An arginine on a helix marks one edge of this site, beside a patch of valines and isoleucines from the helix and neighbouring strands. The target is an OmpA-like domain-containing protein from Alphaproteobacteria, and the binder is a nanobody. All structures and binding effects here are computed, not measured.

Target: MAEASDGDDSTVKVSGHTDNVPIGFGALYRDNWDLASARASSVVQAVEQSGSLPSERLQAISYGETRPVDDNNTAAGREKNRRIEIEIEF

Starting nanobody: QVQLQESGGGLVQAGGSLRLSCVASGRGADNPLVVWFRQAPGKERKFVAAILVDLPMYAESVKGRFTISRDNAKNTVHLQMNSLKPEDTAVYYCHSFSLYDFGQYWGKGTQVTVSS

Predicted starting complex, target first:
Amino acid sequence: MAEASDGDDSTVKVSGHTDNVPIGFGALYRDNWDLASARASSVVQAVEQSGSLPSERLQAISYGETRPVDDNNTAAGREKNRRIEIEIEF
Amino acid sequence: QVQLQESGGGLVQAGGSLRLSCVASGRGADNPLVVWFRQAPGKERKFVAAILVDLPMYAESVKGRFTISRDNAKNTVHLQMNSLKPEDTAVYYCHSFSLYDFGQYWGKGTQVTVSS
């Protein structure tokens, strides 16, 4: 029954992004690729743990710092660049 | 640190309605994923509804009866529960994931009891 609903065909793509500030010396993550990956993975894991979608419908993607949406030279712009983008495909 | 506070639980007769609220405060309280779980006595905690950014998702057992919504101005997520049934009786927990510190946060829960 539930396996045939329209929601069962959806795919969730979680894309992680950072600003261009280098990862600090001694941090858990080596660079912004790793940080964006961890952010995307954490959201995927939260969705998976919720039971809302099957694991096979989830994707975690890292863009590191390469896809800014605002000016990395301002604090406000960097805040906008530190983000998760979520796409739902049916 | 994020603090989550649920409210709106109580005792209601079958067919009735309740509206739960989850208010987030503290550093990193503006999170994209907020989830409602419930736990009946002696049972595992189960997914009820989630809102991911502005996309609502529901467990099949509550579709059409429950509506999740977000008020970004107040960092509040609501769960409107209509046409309540005795099997909806549980402690309802709000869960949030913070992208600020990668922390997972839980409220203390609010009891919902639906009598026949």

Numbering runs sequentially along each chain, not by an antibody scheme. Every mutation is in the binder and is made on the working design, the best so far.

## Design 1

Problem: In CDR3, Phe97 touches target Ser42 and Val43, and Phe102 touches target Arg39 and Ser42. What follows from Phe97 to Tyr with Phe102 to Gly?

Solution: The pair comes out behind in the prediction and is dropped. No reliable pose emerges to show which mutation is responsible.

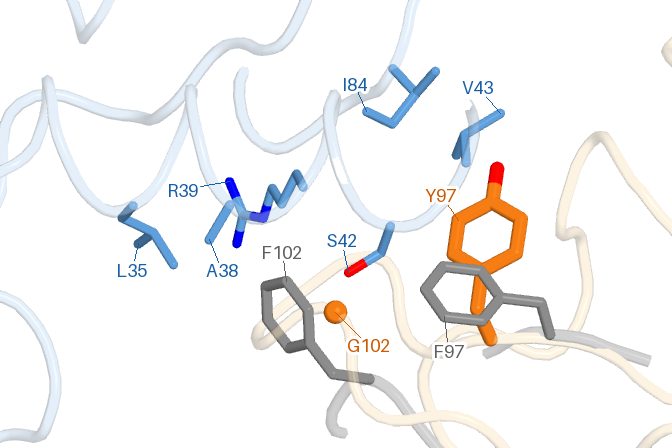
Phe97 to Tyr and Phe102 to Gly, old side chains gray and new orange, with target Arg39, Ser42 and Val43 in blue. Throughout, dashed lines are the polar contacts of just the one model drawn; a bond that most other predictions lack is treated as absent in the text.

## Design 2

Problem: Asp54 in CDR2 has no lasting contact with the target. What does Asp54 to Trp do?

Solution: It gives a far better predicted binder and is kept. Trp54 lies against target Ile86 and Ile88, while binder Pro32 and Leu55 gain contacts. Covering these hydrophobic strand residues with a large ring probably explains the gain.

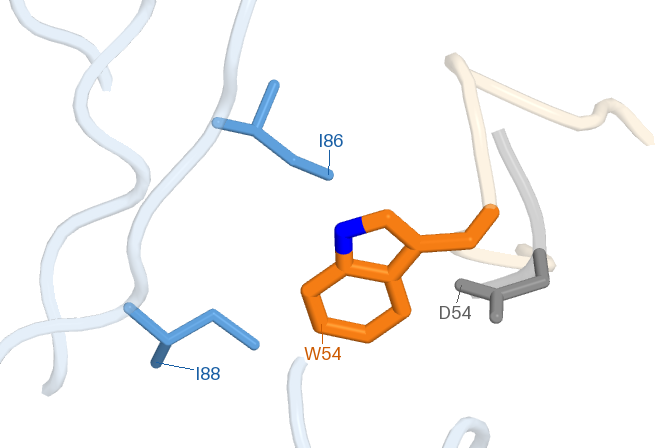
Asp54 to Trp, with target Ile86 and Ile88.

## Design 3

Problem: Phe97 now rests on Ser42 and Ala46 of the target helix. How does Phe97 to Val fare?

Solution: It comes out ahead in the prediction and joins the working design. Val97 only grazes those residues, but binder Leu99 gains a backbone hydrogen bond to target Arg39, and binder Phe102 reaches target Leu35. Less bulk may let CDR3 settle against the helix.

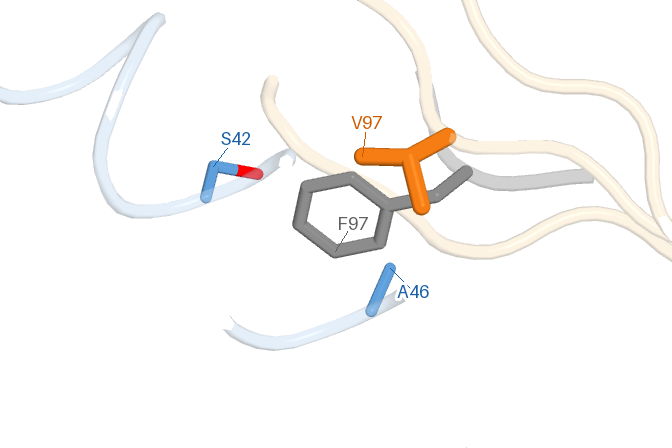
Phe97 to Val, with target Ser42 and Ala46.

## Design 4

Problem: Leu52 in CDR2 sits against target Ile86. What comes of Leu52 to Met?

Solution: The result is a far poorer predicted binder, so leucine stays. The pose is uncertain, but branched leucine may fit here better than flexible methionine.

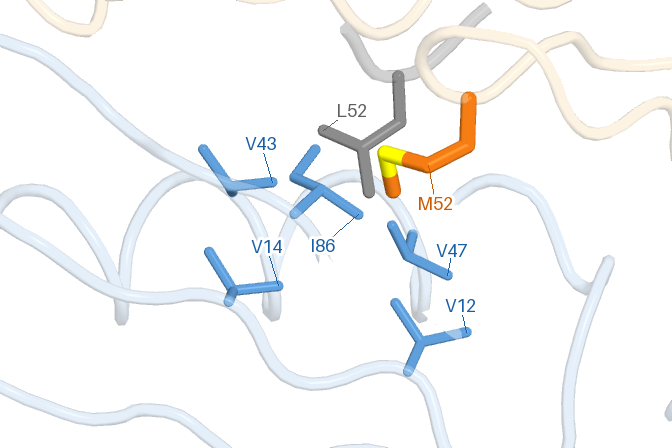
Leu52 to Met, with target Val43, Val47 and Ile86.

## Design 5

Problem: Leu33 in CDR1 touches target Ala46 and Val47, while Leu55 in CDR2 touches target Val12, Ile86 and Ile88. What about Leu33 to Trp with Leu55 to Phe?

Solution: This design falls far behind in the prediction, and both leucines remain. It has no dependable pose, though either ring could plausibly crowd the interface.

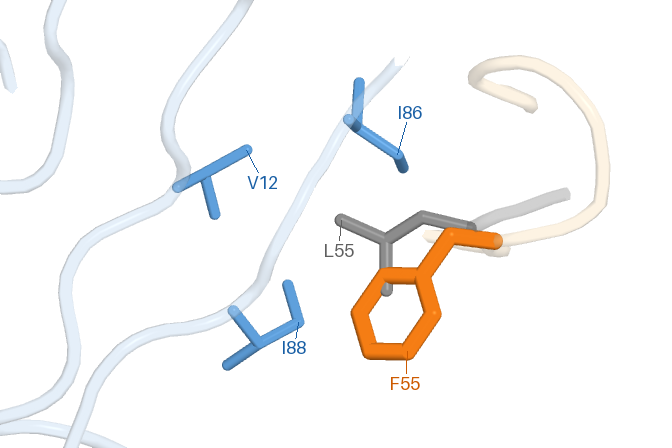
Leu55 to Phe, laid onto the earlier pose, with target Val12, Ile86 and Ile88.

## Design 6

Problem: With Leu33 against target Ala46 and Val47, what does Leu33 to Thr do alone?

Solution: It makes a much poorer predicted binder and is discarded. Thr33 keeps target Ala46 but loses Val47, and binder Phe37 loses target Ser50. Threonine is probably too short and polar for this patch.

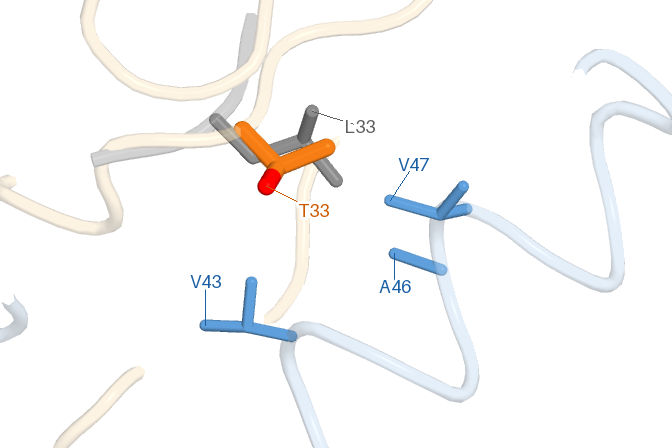
Leu33 to Thr, with target Val43, Ala46 and Val47.

## Design 7

Problem: Pro32 in CDR1 meets target Ile84. How does Pro32 to Tyr compare?

Solution: It comes out far behind in the prediction, so proline stays. Tyr32 still meets Ile84, but binder Leu55 loses target Ile88 and binder Leu99 loses target Arg83. The larger ring may displace the other loops.

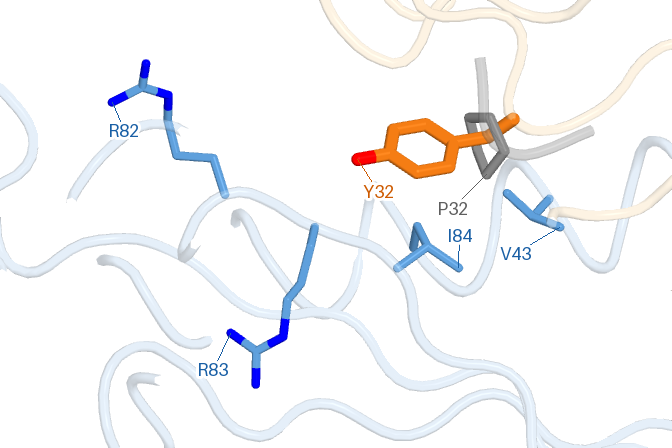
Pro32 to Tyr, with target Val43, Arg83 and Ile84.

## Design 8

Problem: Leu52 touches target Ile86, and Phe102 now spans target Tyr29, Leu35, Ala38 and Arg39. What happens with Leu52 to Asn and Phe102 to Val?

Solution: Together they yield a far poorer predicted binder, and neither is kept. No trustworthy pose is found. Burying a polar amide against isoleucine could be costly, but the two effects cannot be separated.

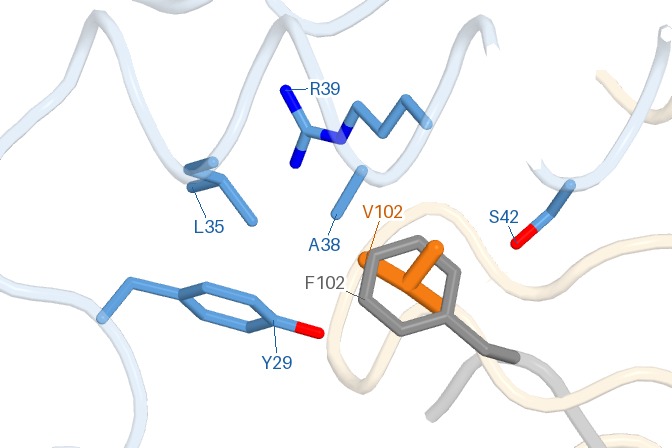
Phe102 to Val, with target Tyr29, Leu35, Ala38 and Arg39.

## Design 9

Problem: Tyr58 in CDR2 just brushes target Ala2 and Glu3. What does Tyr58 to Ser change?

Solution: The designs come out about level in the prediction, and tyrosine stays. Ser58 grazes target Asp6, which gains a salt bridge with binder Lys63. Position 58 seems peripheral.

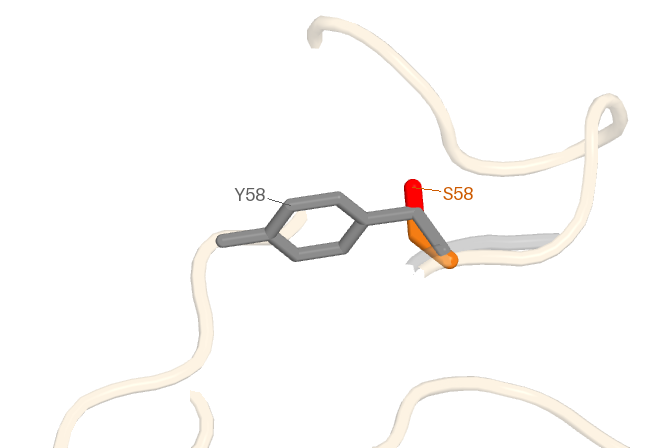
Tyr58 to Ser, with no target residue near enough to draw.

## Design 10

Problem: Val53 in CDR2 lies on target Ile84 and Ile86, and Phe102 on target Tyr29, Leu35, Ala38 and Arg39. How do Val53 to Ile and Phe102 to Trp fare?

Solution: They make a poorer predicted binder and are dropped. Ile53 adds target Glu85, Trp102 trades target Tyr29 and Leu35 for Ser42, and binder Leu99 loses its hydrogen bond to Arg39. Extra bulk at either position may shift CDR3.

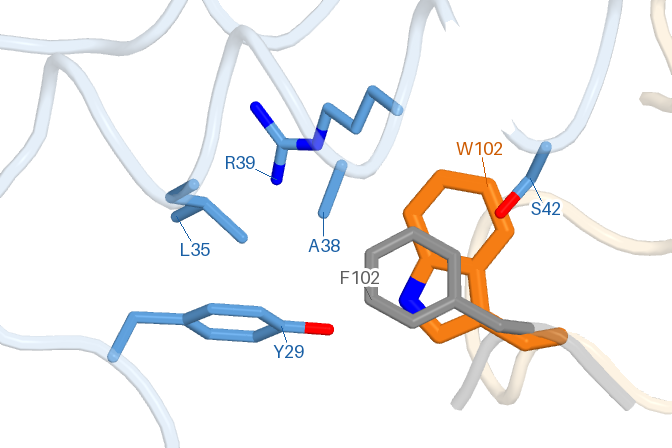
Phe102 to Trp, with target Tyr29, Leu35, Arg39 and Ser42.

## Design 11

Problem: Pro32 touches target Ile84, while Tyr100 in CDR3 has no consistent partner. What follows from Pro32 to Phe with Tyr100 to Ser?

Solution: The prediction puts this pair far behind, leaving the working design unchanged. Phe32 touches target Val43 and Ile84, but binder Val53 loses Ile84, and binder Leu99 loses its hydrogen bond. A ring at 32 again looks disruptive, although Ser100 may contribute.

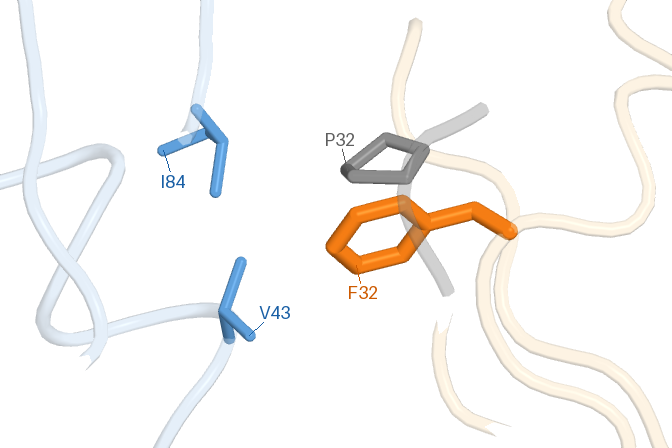
Pro32 to Phe, with target Val43 and Ile84.

## Design 12

Problem: In CDR3, Phe102 covers target Tyr29, Leu35, Ala38 and Arg39, while Gln104 hardly reaches target Gln49. What about Phe102 to Leu with Gln104 to Arg?

Solution: This is a better predicted binder and becomes the working design. Leu102 keeps target Ala38 and Arg39, while Arg104 rests on target Ala46 and hydrogen-bonds to Gln49. Binder Leu52 also regains target Val43. Arginine's reach may help, but neither mutation can be credited alone.

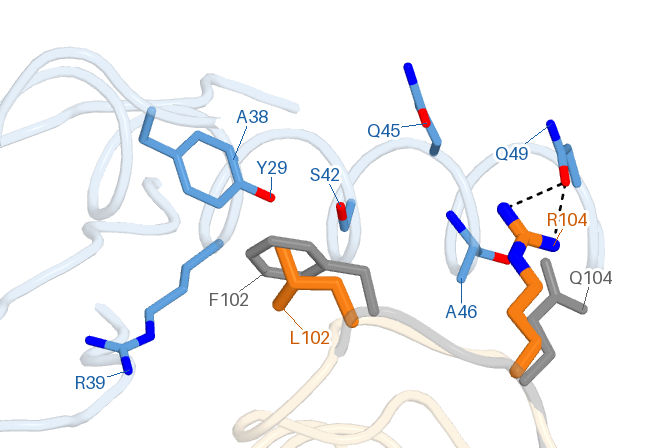
Phe102 to Leu and Gln104 to Arg, with target Ala38, Arg39, Ala46 and Gln49.

## Design 13

Problem: Leu55 contacts target Ala4, Val12 and Ile88, and Leu102 contacts target Ala38 and Arg39. What do Leu55 to Val and Leu102 to Arg do?

Solution: They come out far behind in the prediction and are discarded. The pose is unresolved. Repulsion from target Arg39 and a shorter reach at 55 are both possible causes.

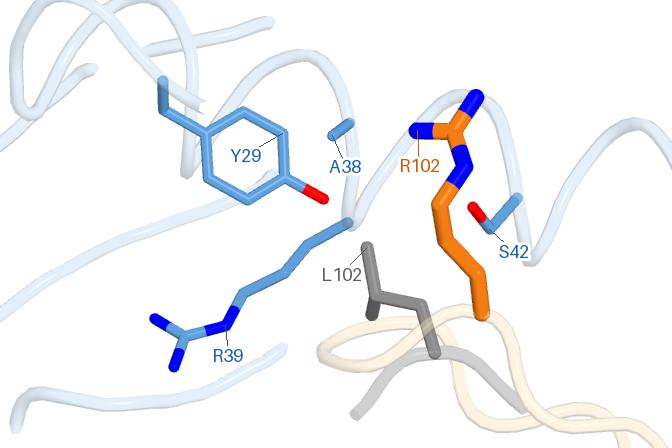
Leu102 to Arg, laid onto the earlier pose, with target Ala38 and Arg39.

## Design 14

Problem: In CDR3, Val97 skims target Ser42 and Ala46, and Leu99 leans on target Arg39 and Arg83. How does Val97 to Ala with Leu99 to Pro compare?

Solution: It is a poorer predicted binder, so neither mutation stays. Ala97 grazes only Ala46. Pro99 touches Arg39 and forms a backbone hydrogen bond to it, trading target Arg83 for Ile84. Binder Phe47 and Leu52 lose target Ser50 and Val43 respectively, suggesting a looser fit along the helix.

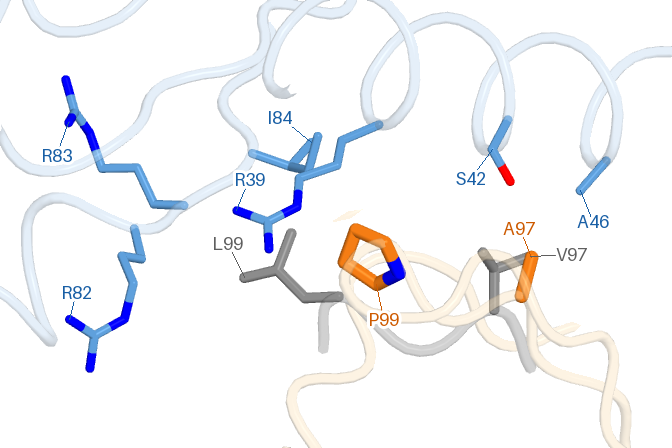
Val97 to Ala and Leu99 to Pro, with target Arg39, Ala46, Arg83 and Ile84.

## Design 15

Problem: Leu102 sits against target Ala38 and Arg39. What does Leu102 to Tyr do?

Solution: Tyrosine lands far behind in the prediction, and leucine remains. Tyr102 touches target Tyr29, Leu35 and Arg39 but loses Ala38, while binder Leu52 loses target Val43. The ring may tilt the binder, though contacts gained elsewhere leave so large a drop unexplained.

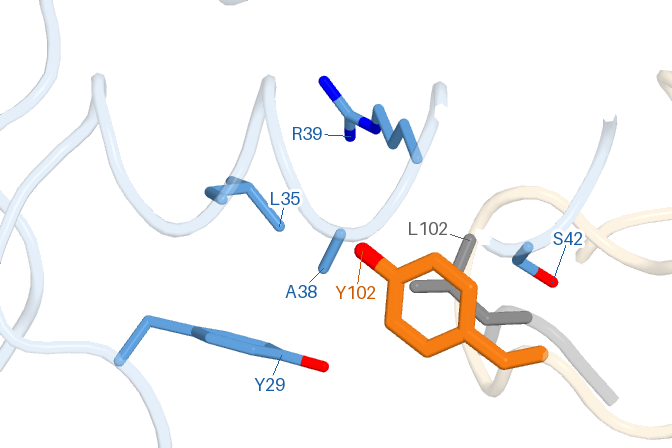
Leu102 to Tyr, with target Tyr29, Leu35, Ala38 and Arg39.

## Design 16

Problem: Pro56 in CDR2 lightly touches target Ala2 and Ala4. What comes of Pro56 to Ser?

Solution: It is a roughly equal predicted binder, and proline stays. Ser56 hydrogen-bonds to the backbone of both alanines, perhaps merely replacing bonds to water.

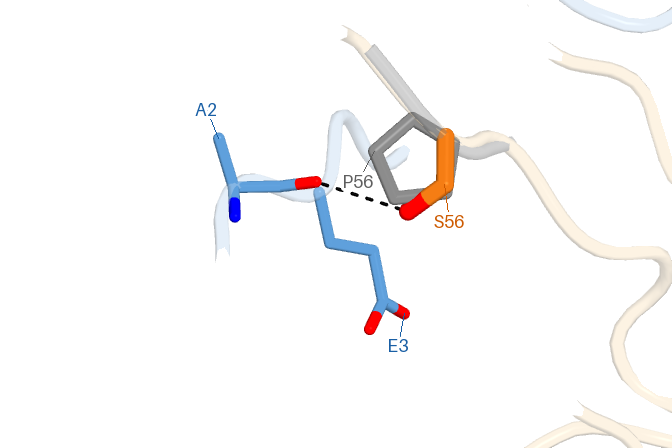
Pro56 to Ser, with target Ala2 and Glu3.

## What the target wants

The best overall is Design 12, a far better predicted binder than the start. It carries Asp54 to Trp, Phe97 to Val, Phe102 to Leu and Gln104 to Arg.

Final nanobody: QVQLQESGGGLVQAGGSLRLSCVASGRGADNPLVVWFRQAPGKERKFVAAILVWLPMYAESVKGRFTISRDNAKNTVHLQMNSLKPEDTAVYYCHSVSLYDLGRYWGKGTQVTVSS

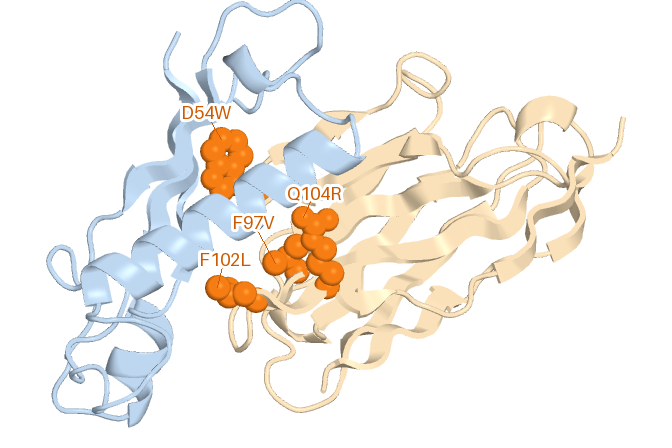
The final complex, target pale blue and binder pale orange, with mutated side chains as orange spheres.

The predictions favor a hydrophobic CDR2, with Leu52, Val53, Trp54 and Leu55 covering the target strands around Ile84, Ile86 and Ile88. Tryptophan at 54 brings the largest predicted gain. Along the target helix, they favor binder Leu33, a compact Val97, Leu99 beside target Arg39, and Leu102 paired with Arg104. Binder Val35, Phe37 and Phe47 complete the modelled interface at target Ser50.

They disfavor tyrosine at 32 or 102, threonine at 33 and even methionine at 52, so shape appears to matter alongside hydrophobicity. Extra polar contacts near the target's N-terminus bring no clear predicted benefit.